Designing a nanobody against a bacterial nucleotidyltransferase family protein

Target, a bacterial nucleotidyltransferase family protein: MAINEPSDSLPLADVFRAANELVAAGLIEDWALGGALAAIYYVEPFTTYDADIFFISKDKGLTAGVPAISSHLQSQGWQVEREHLLVRGFPVQFLAAGGLAEEAVREAERIDYEGVPAKVFRAEHIVAIAASVGRAKDKARIEQLLRQADLDKTYLENVLQRHKLKLPKI

Starting nanobody: QLQLVESGGGLVQAGGSMRLSCAASGFTDSKRQGWHRQAPGKQRELVAKIGFGFKSYDDSVKGRFTISRDNTKNTVYLQMNSLKVEDTAVYYCAAVTFRLYGRSEYWGQGTQVTVSS

Structure prediction before any mutation:
Amino acid sequence: MAINEPSDSLPLADVFRAANELVAAGLIEDWALGGALAAIYYVEPFTTYDADIFFISKDKGLTAGVPAISSHLQSQGWQVEREHLLVRGFPVQFLAAGGLAEEAVREAERIDYEGVPAKVFRAEHIVAIAASVGRAKDKARIEQLLRQADLDKTYLENVLQRHKLKLPKI
Amino acid sequence: QLQLVESGGGLVQAGGSMRLSCAASGFTDSKRQGWHRQAPGKQRELVAKIGFGFKSYDDSVKGRFTISRDNTKNTVYLQMNSLKVEDTAVYYCAAVTFRLYGRSEYWGQGTQVTVSS
């Protein structure tokens, strides 16, 4: 399912409620929206196909508590298809956050989405994470954020230096 | 020409309520708008912003202020409840548009809000 605008018939409110329930149930410590959908908060909207929810696990084991999280969400009626969970057909990926992504979750901007409290990665962290991955679409995302987001350049430079990252040439 | 016009400011007692309006003319494609304020001798600060269903608030106003948008009137509102003397400021409406050349910001003229004890 492609999403052209976040405010249209997207199940984001349900996704955010599910993530908040995981916190309330003690299954995760914290979470934030990242990836392409989070970038739409800062730039001109573009088509995207899924949501990436980054979470800080309470379980430090190799699975980061994903089986318990998956089991809980399935009991709430979510479907599993390969490595995604589906909310009314919209794929959602829950990603355990460590290092740079954990920092991005902890420092994320607090928002209200249709009455549901949520967090979204800062634009600077979206840039830094894209730089760490380095695919062609990540370079395009960096370029768009550099042109359109109101980035705090000092904050971005500090994140990049702390994590030993450099922006790609665009 | 794109213009933003604030209204609804004035004098109000502490604990009271007030609603600011920002009417946009010539804007057909911006979904990102917000309210900023500037108290005497201080820097202008973001109060609230709205875009694509997302709303964000400064910590000092959370729970007291609500931003909303009426797309049919091309108007953004700031509902301010439980007003405090420290909310006294000139309130500015802002809009952000995106073009191939990056980001453009548009600002209203401001409306004074004065909260008396």
């Amino acid at each position: 399912m492609a999403i052209n605008e976040p405010s249209d018939s997207l199940p984001l409110a349900d996704v955010f409620r599910a993530a908040n329930e995981l916190v309330a149930a003690g299954l995760i410590e914290d979470w934030a929206l990242g990836g392409a959908l989070a970038a739409i908060y800062y730039v001109e909207p573009f088509t995207t196909y899924d949501a990436d929810i980054f979470f800080i696990s309470k379980d430090k084991g190799l699975t980061a508590g994903v089986p318990a999280i998956s089991s809980h969400l399935q009991s709430q009626g979510w479907q599993v298809e390969r490595e995604h969970l589906l909310v009314r057909g919209f794929p959602v990926q829950f990603l355990a956050a460590g290092g740079l992504a954990e920092e991005a979750v902890r420092e994320a901007e607090r928002i209200d989405y249709e009455g549901v409290p949520a967090k979204v990665f800062r634009a600077e962290h979206i840039v830094a994470i894209a730089a760490s991955v380095g695919r062609a679409k990540d370079k395009a995302r960096i370029e768009q954020l550099l042109r359109q987001a109101d980035l705090d350049k000092t904050y971005l430079e500090n994140v990049l230096q702390r994590h030993k990252l450099k922006l790609p040439k665009i | 020409q794109l213009q933003l016009v604030e209204s609804g400011g004035g004098l109000v007692q502490a604990g009271g309520s007030m609603r600011l309006s920002c009417a946009a003319s010539g804007f057909t494609d911006s979904k990102r708008q917000g309210w900023h304020r500037q108290a005497p001798g201080k820097q202008r600060e973001l109060v609230a912003k709205i875009g694509f269903g997302f709303k964000s608030y400064d910590d000092s106003v959370k729970g007291r202020f609500t931003i909303s948008r009426d797309n049919t009137k091309n108007t953004v509102y700031l509902q301010m409840n439980s007003l405090k003397v420290e909310d006294t400021a000139v309130y500015y409406c802002a809009a952000v548009t995106f073009r191939l050349y990056g980001r453009s910001e548009y600002w209203g003229q401001g409306t004074q809000v004065t909260v008396s004890s």

The site on the target spans a helix bearing Ile40 to Tyr42, the loop from Val43 to Pro45, a strand from Glu109 to Tyr113, helical Arg147 and Gln148, and the N-terminal loop around Pro6. The nanobody meets it mainly through CDR2 and CDR3, with Arg32 contributing from CDR1. Numbering runs sequentially along each chain and follows no antibody scheme.

All structures and binding outcomes here are computed predictions, and none comes from an assay. Each variant is built on and compared with the best design so far, called the incumbent, and every mutation is in the binder.

1. Here is my read on asparagine in place of Lys49: probably a large loss in predicted affinity. This CDR2 lysine lies against target Tyr41 and forms a salt bridge with target Glu109. Asparagine is shorter and uncharged, so it plausibly does neither job, and the variant cannot be placed reliably on the target. The starting design remains the incumbent.

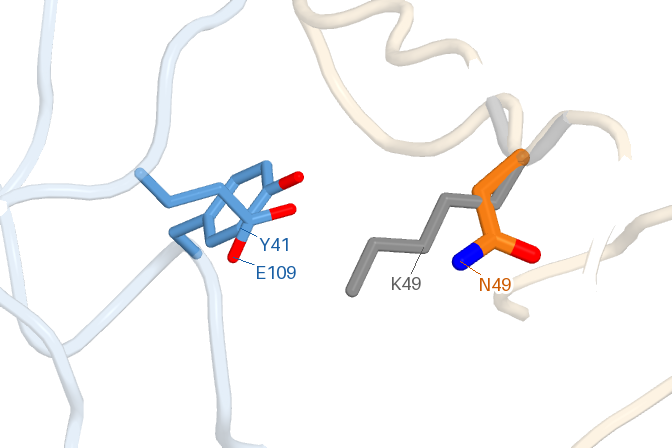
Asparagine (orange) in place of Lys49 (gray), overlaid on the earlier pose, with target Tyr41 and Glu109 in blue. Throughout, dashed lines are the polar contacts of just the one model drawn; the discussion ignores those that don't recur across predictions.

2. With asparagine in place of Lys31, the target is expected to be bound less well than by the incumbent. Lys31, in CDR1, only grazes target Glu5, and the variant has no dependable pose. So faint a contact does not explain the loss, though the positive charge may help near this acidic residue. Lysine stays.

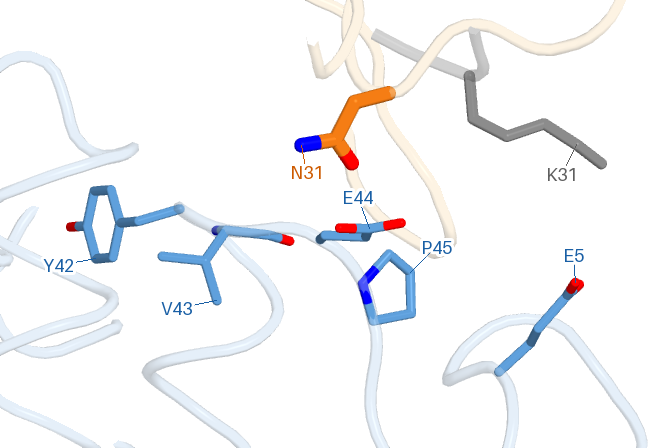
Asparagine in place of Lys31, overlaid on the earlier pose near target Glu5 and Tyr42 to Pro45.

3. In our computational screen, asparagine in place of Gly53 is predicted to weaken binding. This CDR2 glycine skims target Asp112, Tyr113 and Glu114, and no clear binding mode emerges for the variant. The loop may need glycine's small size or backbone freedom, and the mutation is dropped.

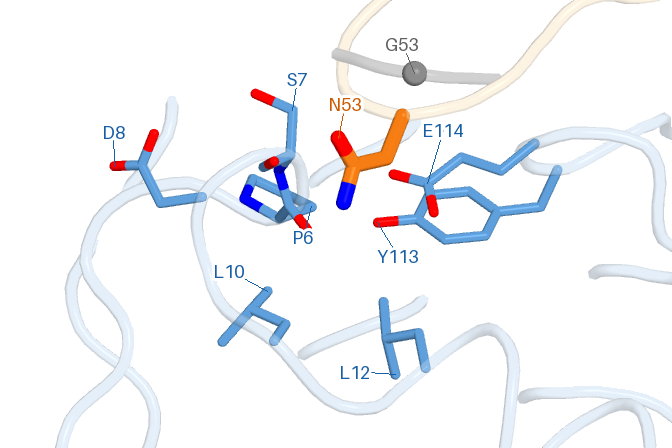
Asparagine in place of Gly53, overlaid on the earlier pose near target Pro6, Tyr113 and Glu114.

4. My read on leucine in place of Phe52, with serine in place of Arg103, is a large fall in predicted affinity. Phe52 in CDR2 rests on target Pro6 and Pro45, while Arg103 in CDR3 lies along target Gln148 and Asp150. The smaller replacements probably give up packing, but the pose is uncertain and neither mutation can be blamed alone. Both are discarded.

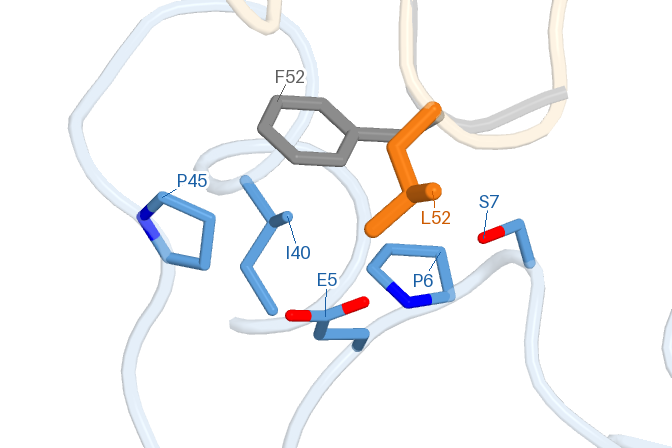
Leucine in place of Phe52, overlaid on the earlier pose near target Pro6 and Pro45.

5. With serine in place of Arg32 and methionine in place of Gly53, the target is expected to be held more weakly. Arg32 hydrogen-bonds to the backbone of target Ile40 and Tyr41 and leans on target Tyr41 and Tyr42. Serine probably lacks that reach, and methionine adds bulk where there was no side chain. The variant finds no convincing pose, the effects cannot be separated, and the incumbent stands.

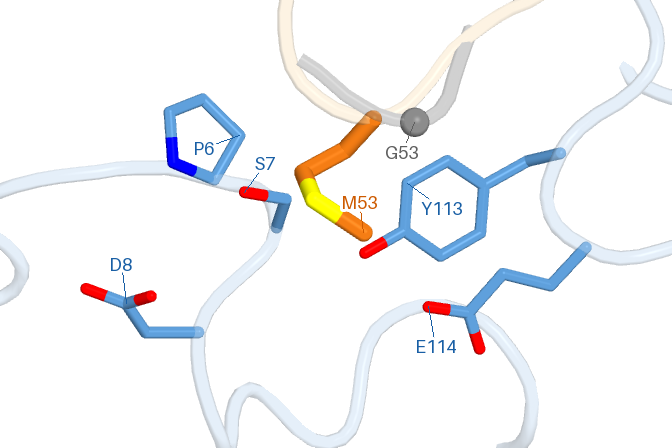
Methionine in place of Gly53, overlaid on the earlier pose near target Pro6, Tyr113 and Glu114.

6. In the screen, glutamate in place of Arg32 is predicted to weaken binding greatly. Arginine suits the backbone carbonyls at the end of the target's Ile40 to Tyr42 helix. A carboxylate cannot donate hydrogen bonds to them and would likely be repelled, which fits the lack of a reliable pose. Arginine is retained.

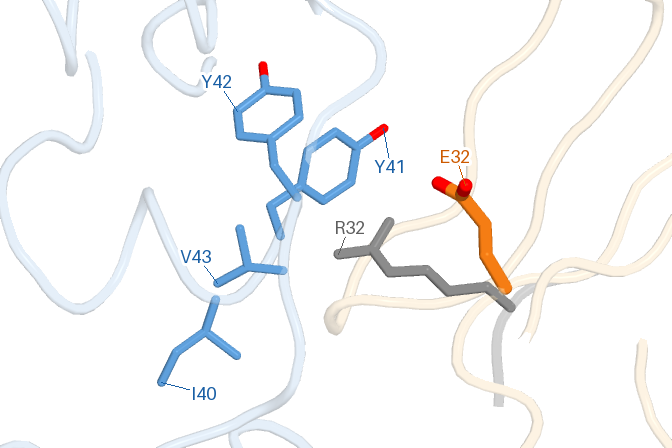
Glutamate in place of Arg32, overlaid on the earlier pose beside target Ile40 to Val43.

7. Here is my read on glutamate in place of Gly102: probably a gain in predicted affinity. The CDR3 glycine only brushes target Arg147 and Gln148, whereas glutamate forms a salt bridge with that arginine. Binder Tyr101 also gains a backbone hydrogen bond to target Gln148. These polar contacts plausibly account for the gain, and this variant becomes the incumbent.

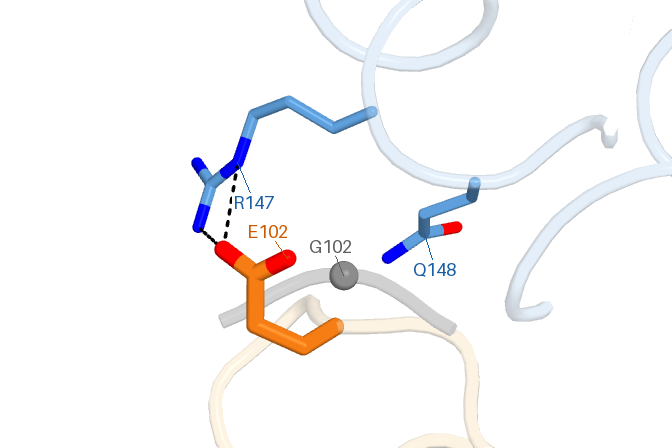
Glutamate in place of Gly102, with target Arg147 and Gln148.

8. With tyrosine in place of Phe98 and histidine in place of Glu105, the target is expected to be bound far less well. In CDR3, Phe98 nestles against target Val43, Glu44 and Gln148, and Glu105 sits near the like charge of target Asp150. Any relief of repulsion seems outweighed, perhaps by a poorly accommodated tyrosine hydroxyl, but paired mutations and an unresolved pose leave the cause open. Neither is kept.

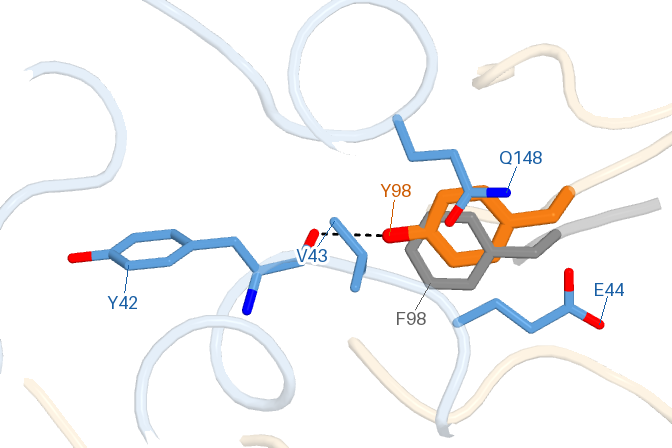
Tyrosine in place of Phe98, with target Tyr42, Val43, Glu44 and Gln148.

9. In the screen, methionine in place of Phe54 is predicted to leave binding about unchanged. This CDR2 residue keeps its contacts with target Tyr41, Ile111 and Tyr113 but leaves target Pro6. The incumbent's backbone hydrogen bond from Gly53 to target Glu114 also disappears. A flexible hydrophobic chain apparently serves about as well as the ring, and the incumbent is unchanged.

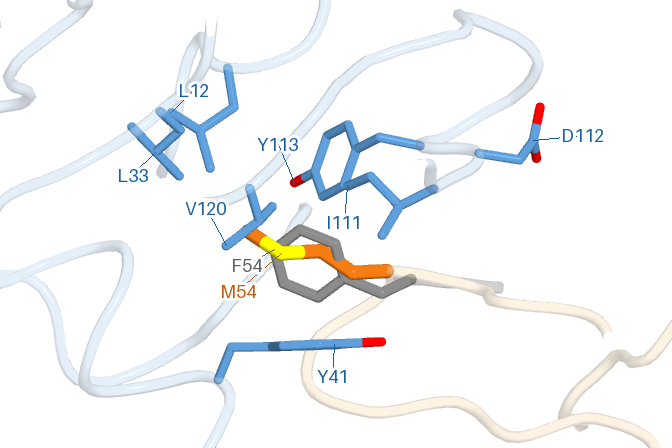
Methionine in place of Phe54, near target Tyr41, Ile111 and Tyr113.

10. My read on proline in place of Gly53, with tryptophan in place of Tyr101, is a steep loss in predicted affinity. Both original residues hydrogen-bond through their backbones, Gly53 to target Glu114 and Tyr101 to target Gln148. Proline restricts the backbone and lacks an amide hydrogen, while tryptophan adds bulk. Either could be responsible, no trustworthy pose results, and both are dropped.

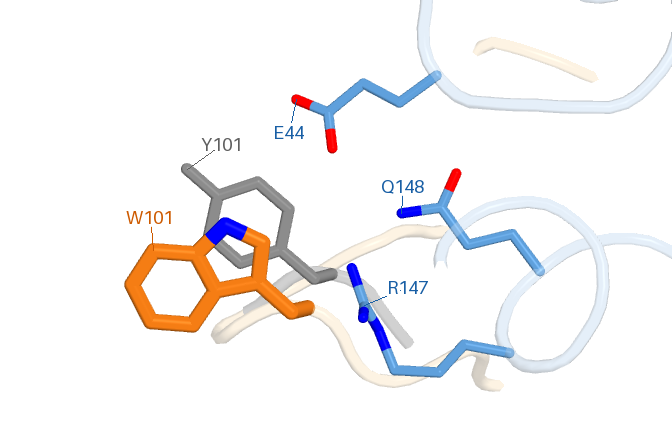
Tryptophan in place of Tyr101, with target Glu44, Arg147 and Gln148.

11. With glycine in place of Tyr101, the target is expected to be bound better than by the incumbent. The backbone here keeps its hydrogen bond to target Gln148 and now also reaches target Arg147, although binder Glu102 loses its salt bridge to that arginine. Removing the ring may let the CDR3 backbone settle more favorably. Gly101 is carried forward with Glu102.

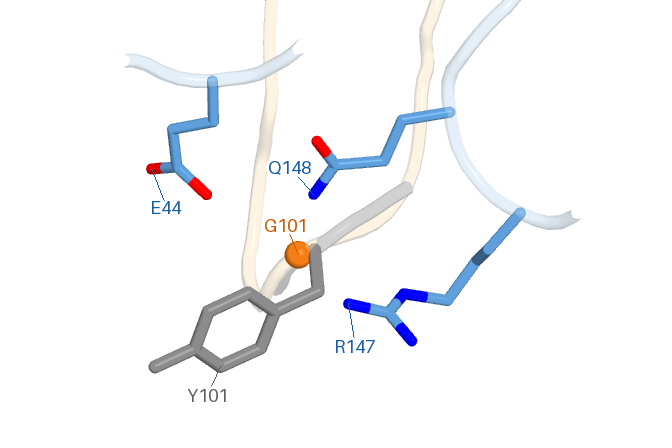
Glycine in place of Tyr101, with target Glu44, Arg147 and Gln148.

12. In the screen, lysine in place of Gly53 is predicted to weaken binding sharply. Glycine pairs backbone to backbone with target Glu114, whereas the lysine variant has no settled pose. Even a charge complementary to that glutamate does not help, suggesting that space or loop shape matters more here. Glycine stays.

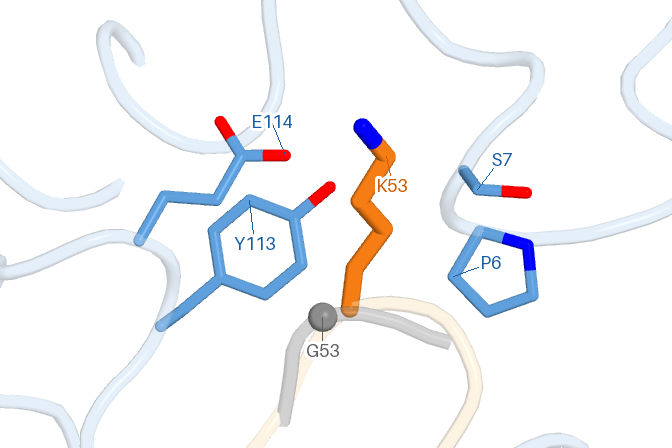
Lysine in place of Gly53, overlaid on the earlier pose near target Pro6, Ser7, Tyr113 and Glu114.

13. Here is my read on valine in place of Gly51: probably no real difference in predicted affinity. This CDR2 glycine makes no consistent contact, and valine reaches target Tyr41. However, binder Phe52 leaves target Pro45, and binder Gly53 loses its bond to target Glu114. Gain and losses may cancel, and the incumbent stands.

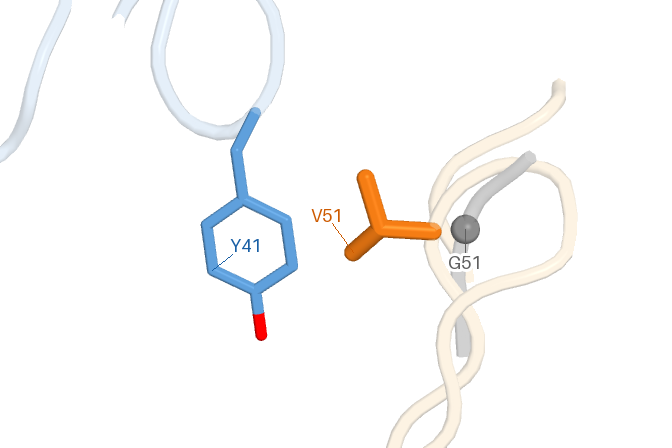
Valine in place of Gly51, with target Tyr41.

14. With valine in place of Phe52 and leucine in place of Gly53, the target is expected to be bound less well. Phe52 covers target Glu5, Pro6 and Pro45, of which valine retains only Pro45. Leucine trades the backbone bond to target Glu114 for glancing contacts with target Leu10, Leu12, Leu37, Ile40 and Tyr113. These apparently do not repay the combined losses, and neither mutation is kept.

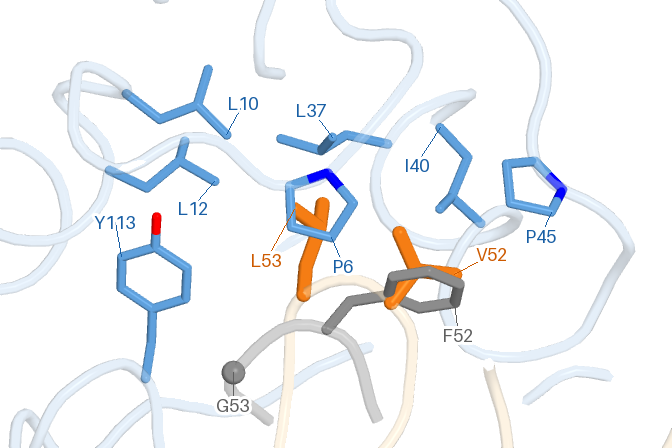
Valine in place of Phe52 and leucine in place of Gly53, near target Pro6, Leu12, Pro45 and Tyr113.

15. In the screen, valine in place of Gly51 together with methionine in place of Phe54 is predicted to strengthen binding. Valine adds contact with target Tyr41, while methionine covers target Pro6, Tyr41, Ile111 and Tyr113, giving up target Phe16. Binder Gly101 shifts a backbone bond from target Arg147 to target Glu44, and the losses at target Pro45 and Glu114 seen in variant 13 recur. Each mutation was about neutral alone, though methionine was tested before Gly101 arrived, so they may fit around target Tyr41 better together. Both enter the incumbent.

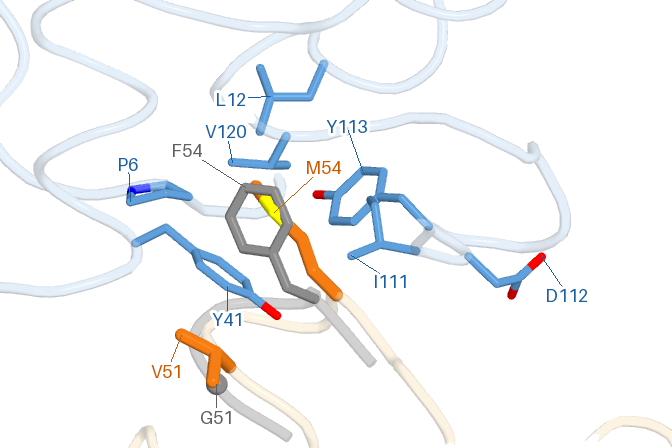
Valine in place of Gly51 and methionine in place of Phe54, near target Pro6, Tyr41, Ile111 and Tyr113.

16. My read on tryptophan in place of Met54, with histidine in place of Phe98, is a large loss in predicted affinity. Tryptophan keeps methionine's partners and adds target Leu12, Leu33 and Val120. Histidine keeps phenylalanine's and adds a hydrogen bond to the backbone of target Gln148. The contacts do not explain the result, although crowding or burial of a polar ring might. Both mutations are rejected.

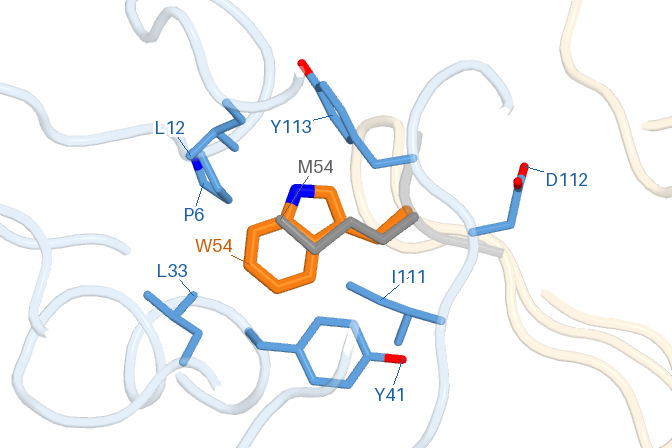
Tryptophan in place of Met54, near target Leu12, Leu33, Tyr41, Ile111 and Tyr113.

The best design is variant 15, carrying Val51, Met54, Gly101 and Glu102. It is predicted to bind far better than the starting nanobody, and its interface is modelled with moderate confidence.

Final sequence: QLQLVESGGGLVQAGGSMRLSCAASGFTDSKRQGWHRQAPGKQRELVAKIVFGMKSYDDSVKGRFTISRDNTKNTVYLQMNSLKVEDTAVYYCAAVTFRLGERSEYWGQGTQVTVSS

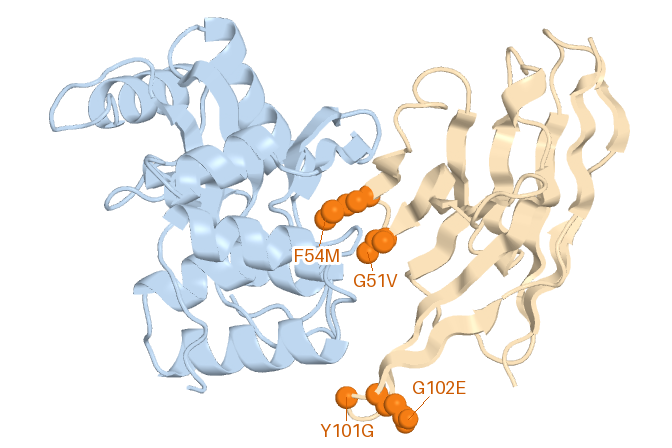
The final complex, with the target pale blue, the binder pale orange and side chains that differ from the start as orange spheres.

Against this target, the predictions favor long, positive side chains at binder positions 32 and 49: arginine for the backbone around target Ile40, and lysine for target Tyr41 and Glu109. They favor a hydrophobic CDR2 face, with Phe52 on target Pro6 and the Val51 and Met54 pair around target Tyr41. Binder Lys55 and Ser56 hydrogen-bond to the target strand but remain untested. In CDR3, glycine is preferred at 101, where the backbone makes the bonds, and glutamate at 102, although its salt bridge does not persist. Binder Phe98 and Arg103 cover target Gln148 and, like Phe52, are changed only in losing pairs, so their individual worth is uncertain.

The predictions argue against replacing the positive residues at binder positions 31, 32 and 49, or giving Gly53 a side chain. They also caution against judging a larger or more polar residue by its added contacts alone.